# Designing a Nanobody Loop Against a Fish Chemokine

The target is the chemokine interleukin-8-like domain-containing protein from *Lates calcarifer*; the sequence shown may be one domain of it.

Target sequence: MFSVCLRGFSPAHGPNEMSPASCCFKFFPKRIPKPHIISIIKTHKRCSEKAFVVGTPYGPLCVRQALDWAKKAFNEQSSENQ

Starting nanobody, numbered sequentially along the chain: QVQLQESGGGLVQAGGSLRLSCAASGSSISNYDAGWYRQAPGKEREFVAGISRGGITLYADSVKGRFTISRDNAKNTVYLQMNSLKPEDTAVYYCAVGEPYGGLLPLAAEFYYDYWGQGTQVTVSS

Predicted starting complex, target first:
């Protein structure tokens, strides 16, 4: 039960600070295989870079929202939940 | 862009030792995380050991205490010291490197690695 989308605990810019919603500053550059995607969540609008946080069995990974595979995965997750 | 060549494999009796080397060319391994994987006949390739750019190591449970991963950035080489070898360690061993990702280290995830060697056979006889 660990999440990078911390409500004020995950630093947007550094450790040990009370900060707003989690933001991404470094991006995993490659496709994450669909069977390893546990969850995929948009980062907050106020973050400087648009990202998804992708939950995997190996921990959370930041990916850019502009990536076609990531957008498709996000949309498929939303469809399945409807 | 990075080429990897494994060496040091061969035939060894159970209880013996081997040291595998993974020589890199095309780029400095000081900028990469590295790992060793193995694949036995009829099985899926499995994680053996990983070492981050910063020297943090991770091992599969089946090799903890027997295998040691290390890196020598000056020689552009990653090593796997394998001690107390068992017949079940028989496999083709692959070296891999990937660009580091900040935060959590997915060293055990195959999709993390960008470049792979061709493999070296290790055979442990009983």
């Amino acid at each position: 039960m660990f999440s990078v989308c911390l409500r004020g605990f995950s630093p947007a810019h550094g450790p040990n600070e009370m900060s707003p919603a989690s933001c991404c500053f470094k991006f995993f550059p490659k496709r994450i295989p669909k069977p390893h995607i546990i969850s995929i969540i948009k980062t907050h609008k106020r973050c400087s870079e648009k990202a998804f946080v992708v939950g995997t069995p190996y921990g959370p990974l930041c990916v850019r929202q502009a990536l076609d595979w990531a957008k498709k995965a996000f949309n498929e997750q939303s469809s399945e939940n409807q | 862009q990075v080429q990897l060549q494994e060496s040091g494999g061969g035939l060894v009796q159970a209880g013996g030792s081997l040291r595998l080397s993974c020589a890199a060319s095309g780029s400095s391994i000081s900028n990469y995380d590295a790992g060793w994987y193995r694949q036995a006949p009829g099985k899926e390739r499995e994680f053996v050991a990983g070492i981050s750019r910063g020297g943090i190591t991770l091992y599969a449970d089946s090799v903890k205490g027997r295998f040691t991963i290390s890196r020598d950035n000056a020689k552009n080489t990653v090593y796997l010291q394998m001690n107390s070898l068992k017949p079940e360690d028989t496999a083709v061993y692959y070296c891999a490197v990937g660009e580091p990702y900040g935060g959590l280290l997915p060293l055990a995830a195959e999709f993390y690695y960008d470049y792979w060697g061709q493999g070296t056979q290790v055979t442990v006889s009983s």

Structures and binding outcomes alike are computed estimates here, and only experiments could confirm them.

## Tyr101 and Phe111 in CDR3

The first mutant carries four mutations in the binder's CDR3 loop: Tyr101 to Arg, Phe111 to Tyr, Tyr112 to Asp and Tyr113 to Leu. The calculation disfavors the set, and the starting design remains the working design. There, Tyr101 lies against the target's Lys26, Phe27, Phe28, Leu61 and Cys62, and its side chain hydrogen-bonds to the backbone of Cys62. Phe111 sits among Phe28, Ile32, Pro33, His36, Tyr58 and Leu61. Tyr112 touches Phe28, and the backbones of Tyr112 and Tyr113 both hydrogen-bond to Lys30. The mutant has no reliable predicted placement, so its new contacts cannot be read. One plausible cause is the charge that Arg101 and Asp112 bring to a largely aromatic surface, but the four mutations are not separated.

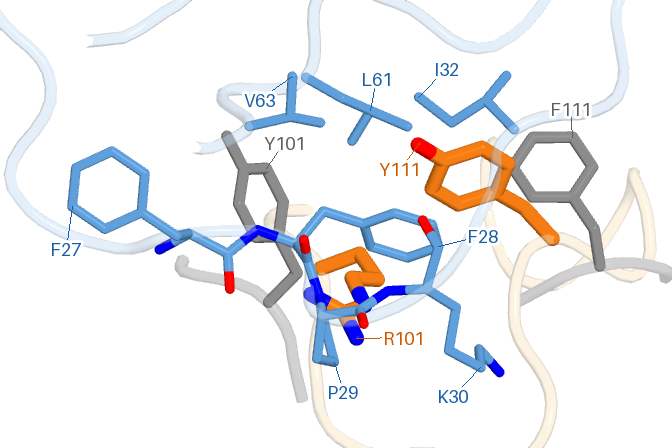
Tyr101 to Arg and Phe111 to Tyr, laid onto the earlier design's pose near target residues Phe27, Phe28 and Leu61, with the old side chains in gray, the new ones in orange and the target's residues in blue. These views use one predicted model apiece and draw its polar contacts as dashes; the discussion ignores those that don't recur across predictions.

The next mutant has a single mutation, Phe111 to Met. It is disfavored by the calculation, and the working design keeps its phenylalanine. Because only one residue changes, the loss belongs to position 111. Methionine is also apolar, but it has no aromatic ring to set among the target's Phe28, Ile32, Pro33, His36, Tyr58 and Leu61. That missing ring may be the reason, although the model offers no dependable pose to show what methionine does instead.

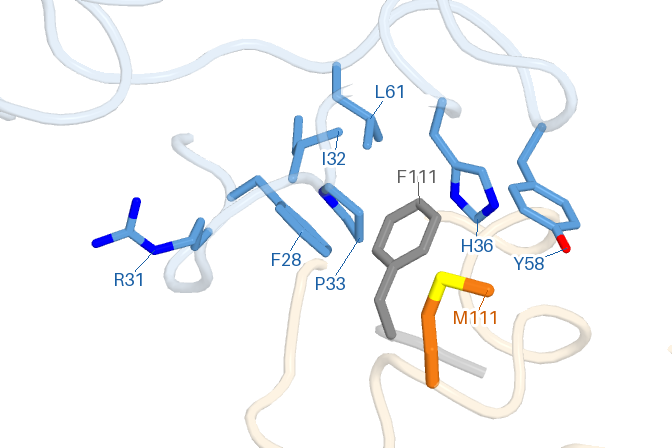
Phe111 to Met, with target residues Phe28, Ile32, Pro33, His36 and Tyr58.

At the same position, another mutant tests Phe111 to Arg. This too is disfavored, and phenylalanine stays. Arginine is long enough to cover a good deal of surface, but it carries a positive charge into a mostly apolar group of target residues, which is a likely source of the penalty. Again the model cannot place the new side chain with confidence.

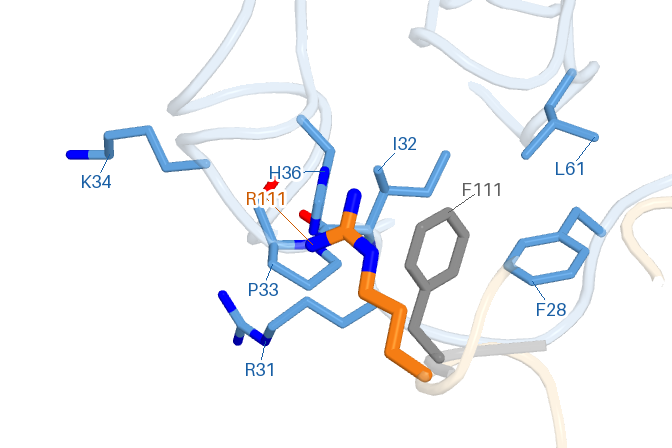
Phe111 to Arg, laid onto the earlier design's pose, with target residues Phe28, Ile32, Pro33 and His36.

## CDR3 beside Tyr58

Two mutations come together in the next mutant: Leu104 to Phe and Glu110 to Asp. The calculation favors the pair, and both are carried forward into a new working design. Leu104 merely grazes the target's Tyr58, whereas Phe104 rests firmly against it. Glu110 has no lasting contact with the target, and Asp110 makes only slight contact with His36. The larger aromatic side chain at 104 offers the more visible explanation, but the pair was not split, so the credit remains shared.

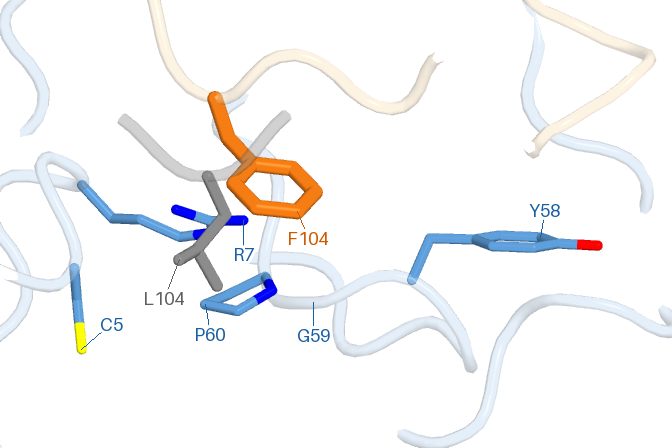
Leu104 to Phe, with target residues Tyr58, Gly59 and Pro60.

A single mutation follows, Pro106 to Phe. It is strongly favored by the calculation and joins the working design. Proline at 106 only brushes Tyr58; phenylalanine covers Tyr58, Gly59, Pro60 and Leu61. The whole pose also shifts. Leu105 now meets Tyr58, and the backbones of Phe111 and Tyr113 hydrogen-bond to Lys30. In exchange, Tyr101 gives up Leu61, while Tyr112 loses its firm contact with Phe28 and its backbone hydrogen bond to Lys30. The broad, apolar ring probably accounts for much of the gain, though the shift means that its own contacts may not be the whole story.

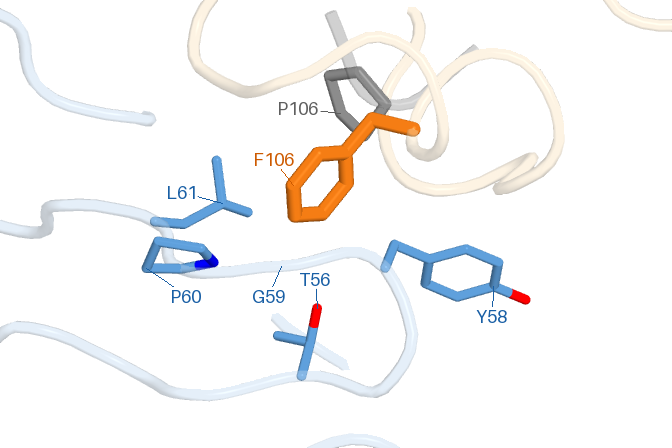
Pro106 to Phe, with target residues Tyr58, Gly59, Pro60 and Leu61.

## The Shifted CDR3 Surface

Four mutations make up the next mutant: Tyr101 to Met, Phe106 to His, Phe111 to Asn and Asp114 to Asn. The set is heavily disfavored, and none of it is kept. In the working design, Tyr101 now lies against Lys26, Phe27, Phe28 and Pro29, Phe106 and Phe111 cover their apolar neighbors, and Asp114 just reaches Lys30. The mutant has no trustworthy pose. Replacing two phenylalanines with more polar side chains is a reasonable suspect, but the design does not isolate any one change.

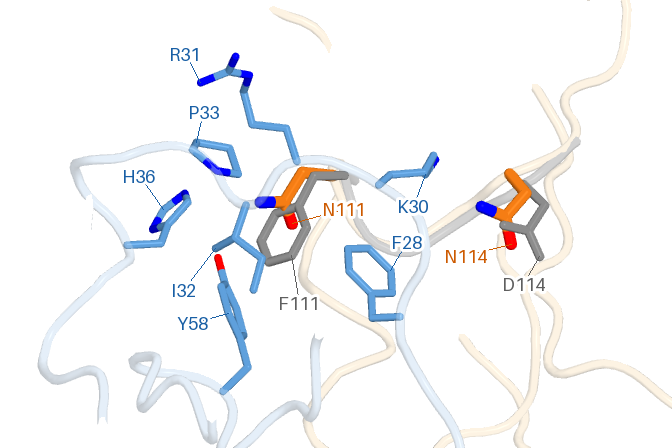
Phe111 to Asn and Asp114 to Asn, laid onto the earlier design's pose, with target residues Phe28, Lys30, Pro33, His36 and Tyr58.

Another fourfold mutant combines Pro100 to Glu, Phe106 to Val, Ala108 to Ile and Ala109 to Asp. The calculation turns sharply against it, so the working design is unchanged. Before mutation, Pro100 has slight contact with Lys26, Ala108 has slight contact with Tyr58, and Ala109 sits against Tyr58. Phe106 spans Tyr58 through Leu61. The prediction is too uncertain to reveal the replacements' contacts. Valine's smaller size at 106 may contribute, but blame cannot be assigned within the group.

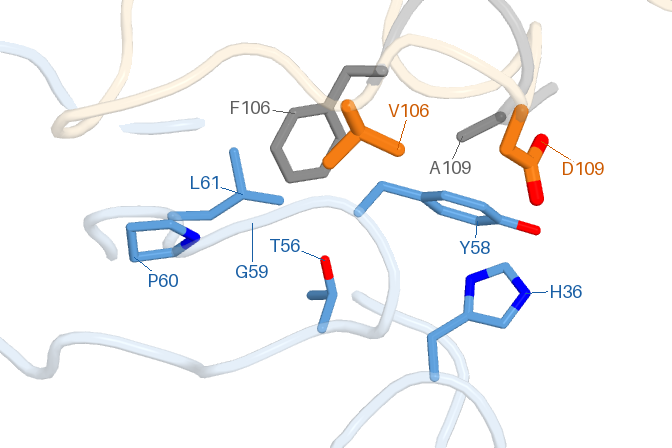
Phe106 to Val and Ala109 to Asp, with target residues Tyr58, Gly59, Pro60 and Leu61.

Phe106 to Val then appears by itself. Alone, it is still disfavored, and Phe106 remains. This time the pose is readable: Val106 makes only light contact with Phe28, Tyr58 and Leu61. Tyr101 partly compensates with contact to Leu61, a backbone hydrogen bond to Lys26 and a side-chain hydrogen bond to the backbone of Cys62. However, it leaves Pro29, and the backbone hydrogen bonds from Phe111 and Tyr113 to Lys30 disappear. Valine is smaller than phenylalanine and has no ring, so it probably covers too little of this surface.

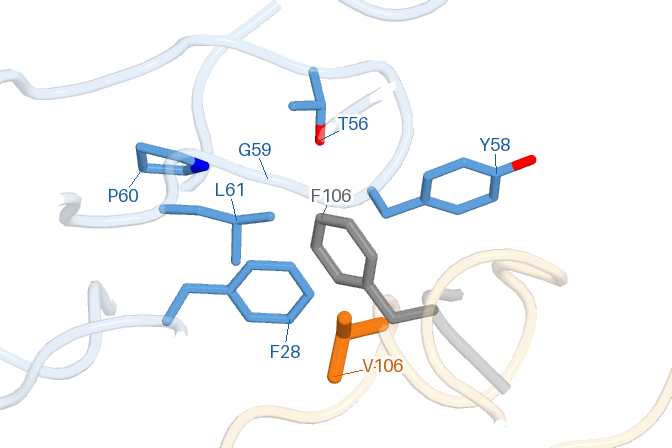
Phe106 to Val, with target residues Phe28, Tyr58, Gly59, Pro60 and Leu61.

The next mutant pairs Phe106 to His with Tyr113 to Arg. The result is strongly disfavored, leaving the working design as it was. Histidine has a ring, but it is smaller and more polar than phenylalanine, which may suit the surface from Tyr58 to Leu61 less well. Tyr113 contributes a backbone hydrogen bond to Lys30 before the change. Neither new residue can be placed with confidence, and the two effects remain tangled.

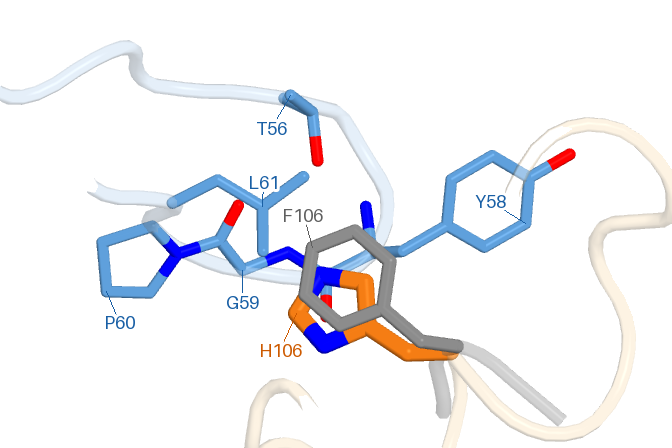
Phe106 to His, laid onto the earlier design's pose, with target residues Tyr58, Gly59, Pro60 and Leu61.

## From Tyr58 to Lys30

Here the mutations are Leu105 to Asn and Ala108 to Leu. The calculation sees essentially no difference, and the working design is retained. Asn105 keeps the contact that Leu105 makes with Tyr58. Leu108 presses against Tyr58 where Ala108 only skims it. The added contact brings no predicted gain, perhaps because Tyr58 is already well covered by neighboring residues.

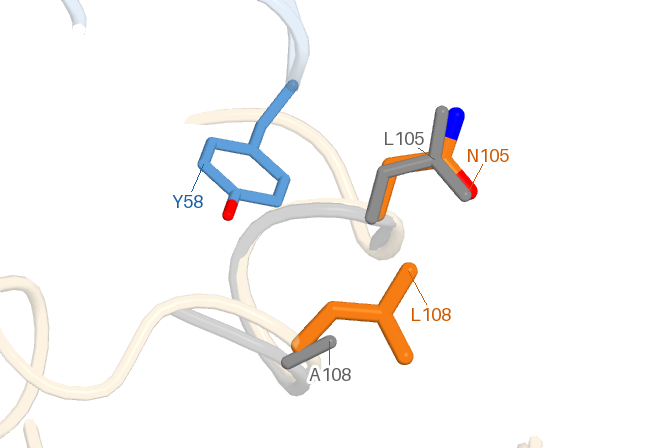
Leu105 to Asn and Ala108 to Leu, with target residue Tyr58.

Leu105 to Asn returns in the next mutant, now with Tyr112 to His. This pair is strongly disfavored and is not adopted. Asn105 again holds its contact with Tyr58. Tyr112, which lightly touches Phe28, Lys30 and Leu61, gives way to a histidine whose backbone hydrogen-bonds to Lys30. Asp114 gains firmer contact with Lys30, while Tyr113 loses its backbone hydrogen bond there. These exchanges do not explain so large a drop. Since Asn105 also occurs in the mutant that ranks level, suspicion leans toward His112, without proof.

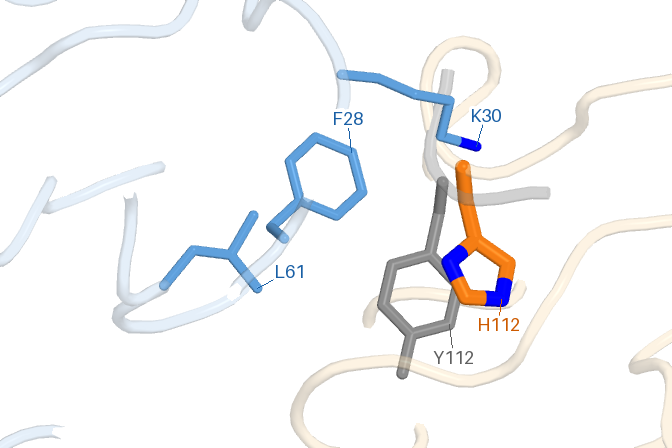
Tyr112 to His, with target residues Phe28, Lys30 and Leu61.

Two aromatic residues change together in the following mutant: Tyr101 to Asp and Phe111 to Val. The calculation strongly disfavors the combination, and both originals stay. Tyr101 covers Lys26, Phe27, Phe28 and Pro29; Phe111 covers Phe28, Ile32, Pro33, His36 and Tyr58. Both replacements are smaller and lack a ring, which likely leaves this surface poorly covered. No dependable pose exists to check that inference.

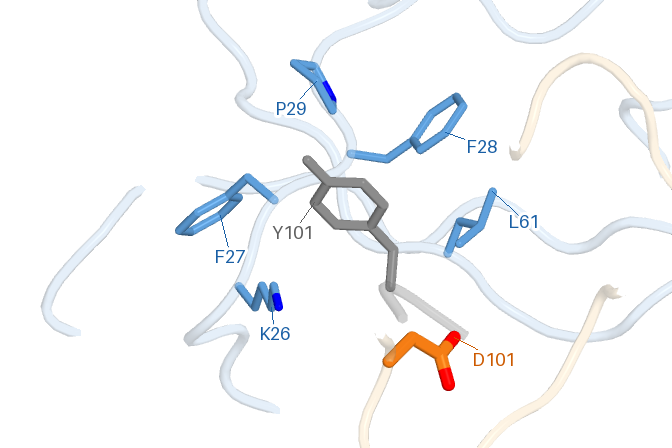
Tyr101 to Asp, laid onto the earlier design's pose, with target residues Lys26, Phe27, Phe28 and Pro29.

The next set is Pro100 to Ile, Leu105 to His, Tyr112 to Trp and Tyr113 to Phe. It is heavily disfavored, so nothing is carried over. Two of the changes preserve an aromatic side chain, and the original Pro100 and Tyr112 make only light contacts. The known contacts therefore do not explain the size of the loss, and the model gives no clear view of the new ones.

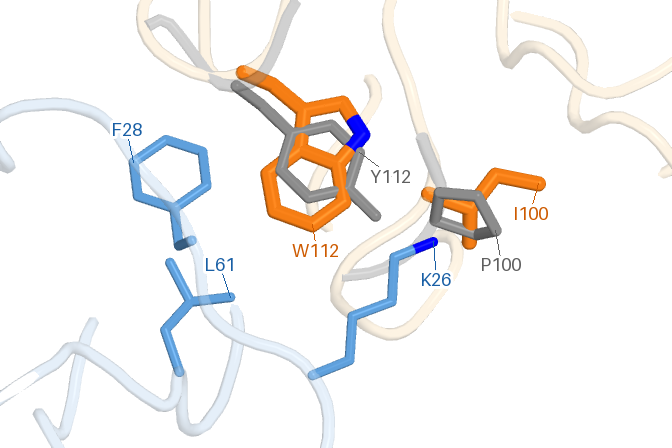
Pro100 to Ile and Tyr112 to Trp, with target residues Lys26, Phe28 and Leu61.

Another mutant joins Tyr101 to Phe, Phe111 to Arg, Tyr112 to Phe and Tyr113 to Asn. Once more the calculation is strongly unfavorable, and the working design stands. Arg111 is the clearest suspect: it places charge among largely apolar target residues, and the same mutation is disfavored alone in the starting design. The parts played by the other three cannot be judged, since the predicted arrangement is unreliable.

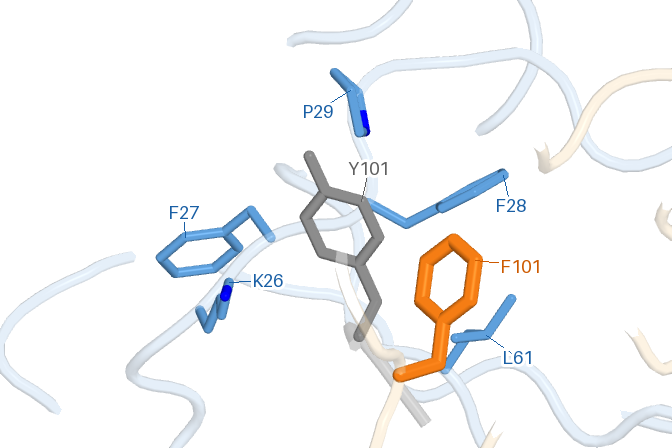
Tyr101 to Phe, laid onto the earlier design's pose, with target residues Lys26, Phe27, Phe28 and Pro29.

## CDR2 and the Edges of CDR3

This mutant reaches into the binder's CDR2 with Ile56 to Thr and Thr57 to Pro, and adds Ala108 to Arg and Asp114 to Gln in CDR3. The calculation favors the set, and all four mutations enter the working design. Neither CDR2 position has a steady target contact before or after. Arg108 lies along Tyr58, which Ala108 hardly meets, and Gln114 settles against Lys30, which Asp114 only grazes. Phe106 also reaches the target's own Thr56. The longer side chains at 108 and 114 may help by covering more surface, but the gain belongs to the set.

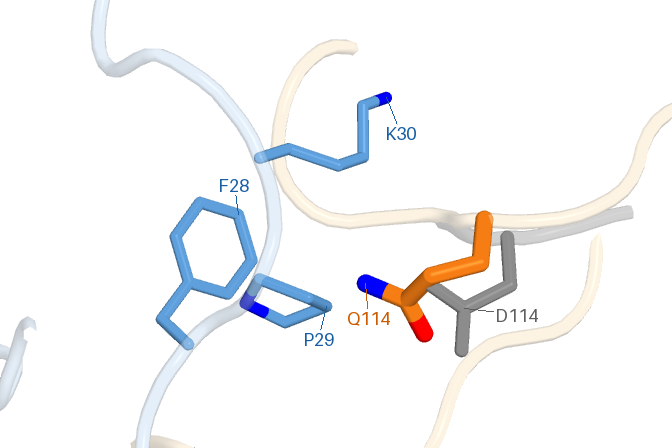
Asp114 to Gln, with target residues Phe28, Pro29 and Lys30.

The mutations Glu99 to Trp and Tyr112 to Asp form the next mutant. It is strongly disfavored, and the working design keeps Glu99 and Tyr112. Glu99 forms a salt bridge with the target's Lys26, which an uncharged tryptophan cannot replace. That loss is a likely contributor. Tyr112 has only light contact with Phe28 and Leu61, and its share of the penalty is unknown because the mutant lacks a confident placement.

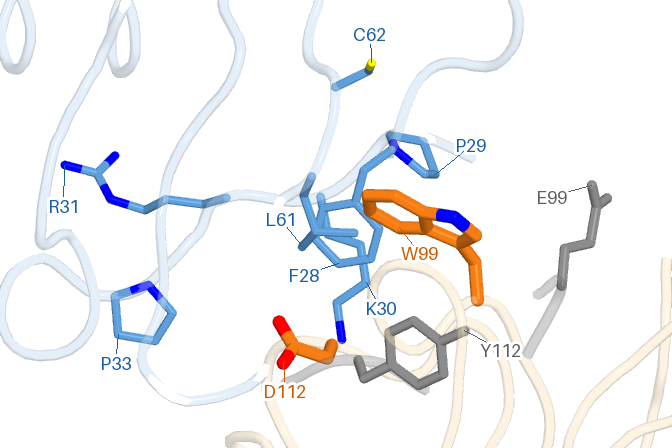
Glu99 to Trp and Tyr112 to Asp, laid onto the earlier design's pose, with target residues Phe28, Lys30, Leu61 and Cys62.

The working design at this point is the overall best, and the calculation strongly favors it over the starting nanobody.

Final nanobody: QVQLQESGGGLVQAGGSLRLSCAASGSSISNYDAGWYRQAPGKEREFVAGISRGGTPLYADSVKGRFTISRDNAKNTVYLQMNSLKPEDTAVYYCAVGEPYGGFLFLRADFYYQYWGQGTQVTVSS

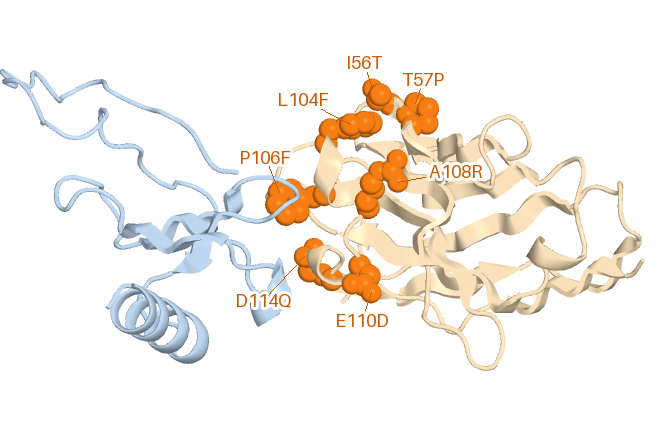
The complete final complex, with the target in pale blue, the binder in pale orange and the side chains that differ from the start as orange spheres.

## What This Target Wants from a Binder

The predictions favor a CDR3 that sets broad aromatic side chains against the target's apolar surface. Position 106 gives the clearest lesson: phenylalanine is preferred to both proline and valine in single mutations, covering the stretch from Tyr58 to Leu61. Histidine fares badly there only in combinations. Position 111 also favors phenylalanine, beside Phe28, Ile32, Pro33, His36 and Tyr58. Methionine and arginine are each disfavored alone, while tyrosine, asparagine and valine appear only in losing groups.

Tyr101 is best kept against Lys26 through Pro29, although its replacements were never tested alone. The same caution applies to Tyr112 and Tyr113. Tyr113 contributes a backbone hydrogen bond to Lys30, so its contact does not show why its side chain should matter.

Near Tyr58, position 105 appears to tolerate leucine or asparagine, and arginine at 108 belongs to a favored set. Near Lys30, glutamine at 114 is part of that same set, so a negative charge there does not seem essential. At Lys26, by contrast, keeping the acidic Glu99 is the prudent choice, though its replacement was tested only alongside another mutation.

What the predictions advise against most clearly is shrinking the ring at 106, or removing the ring or adding charge at 111.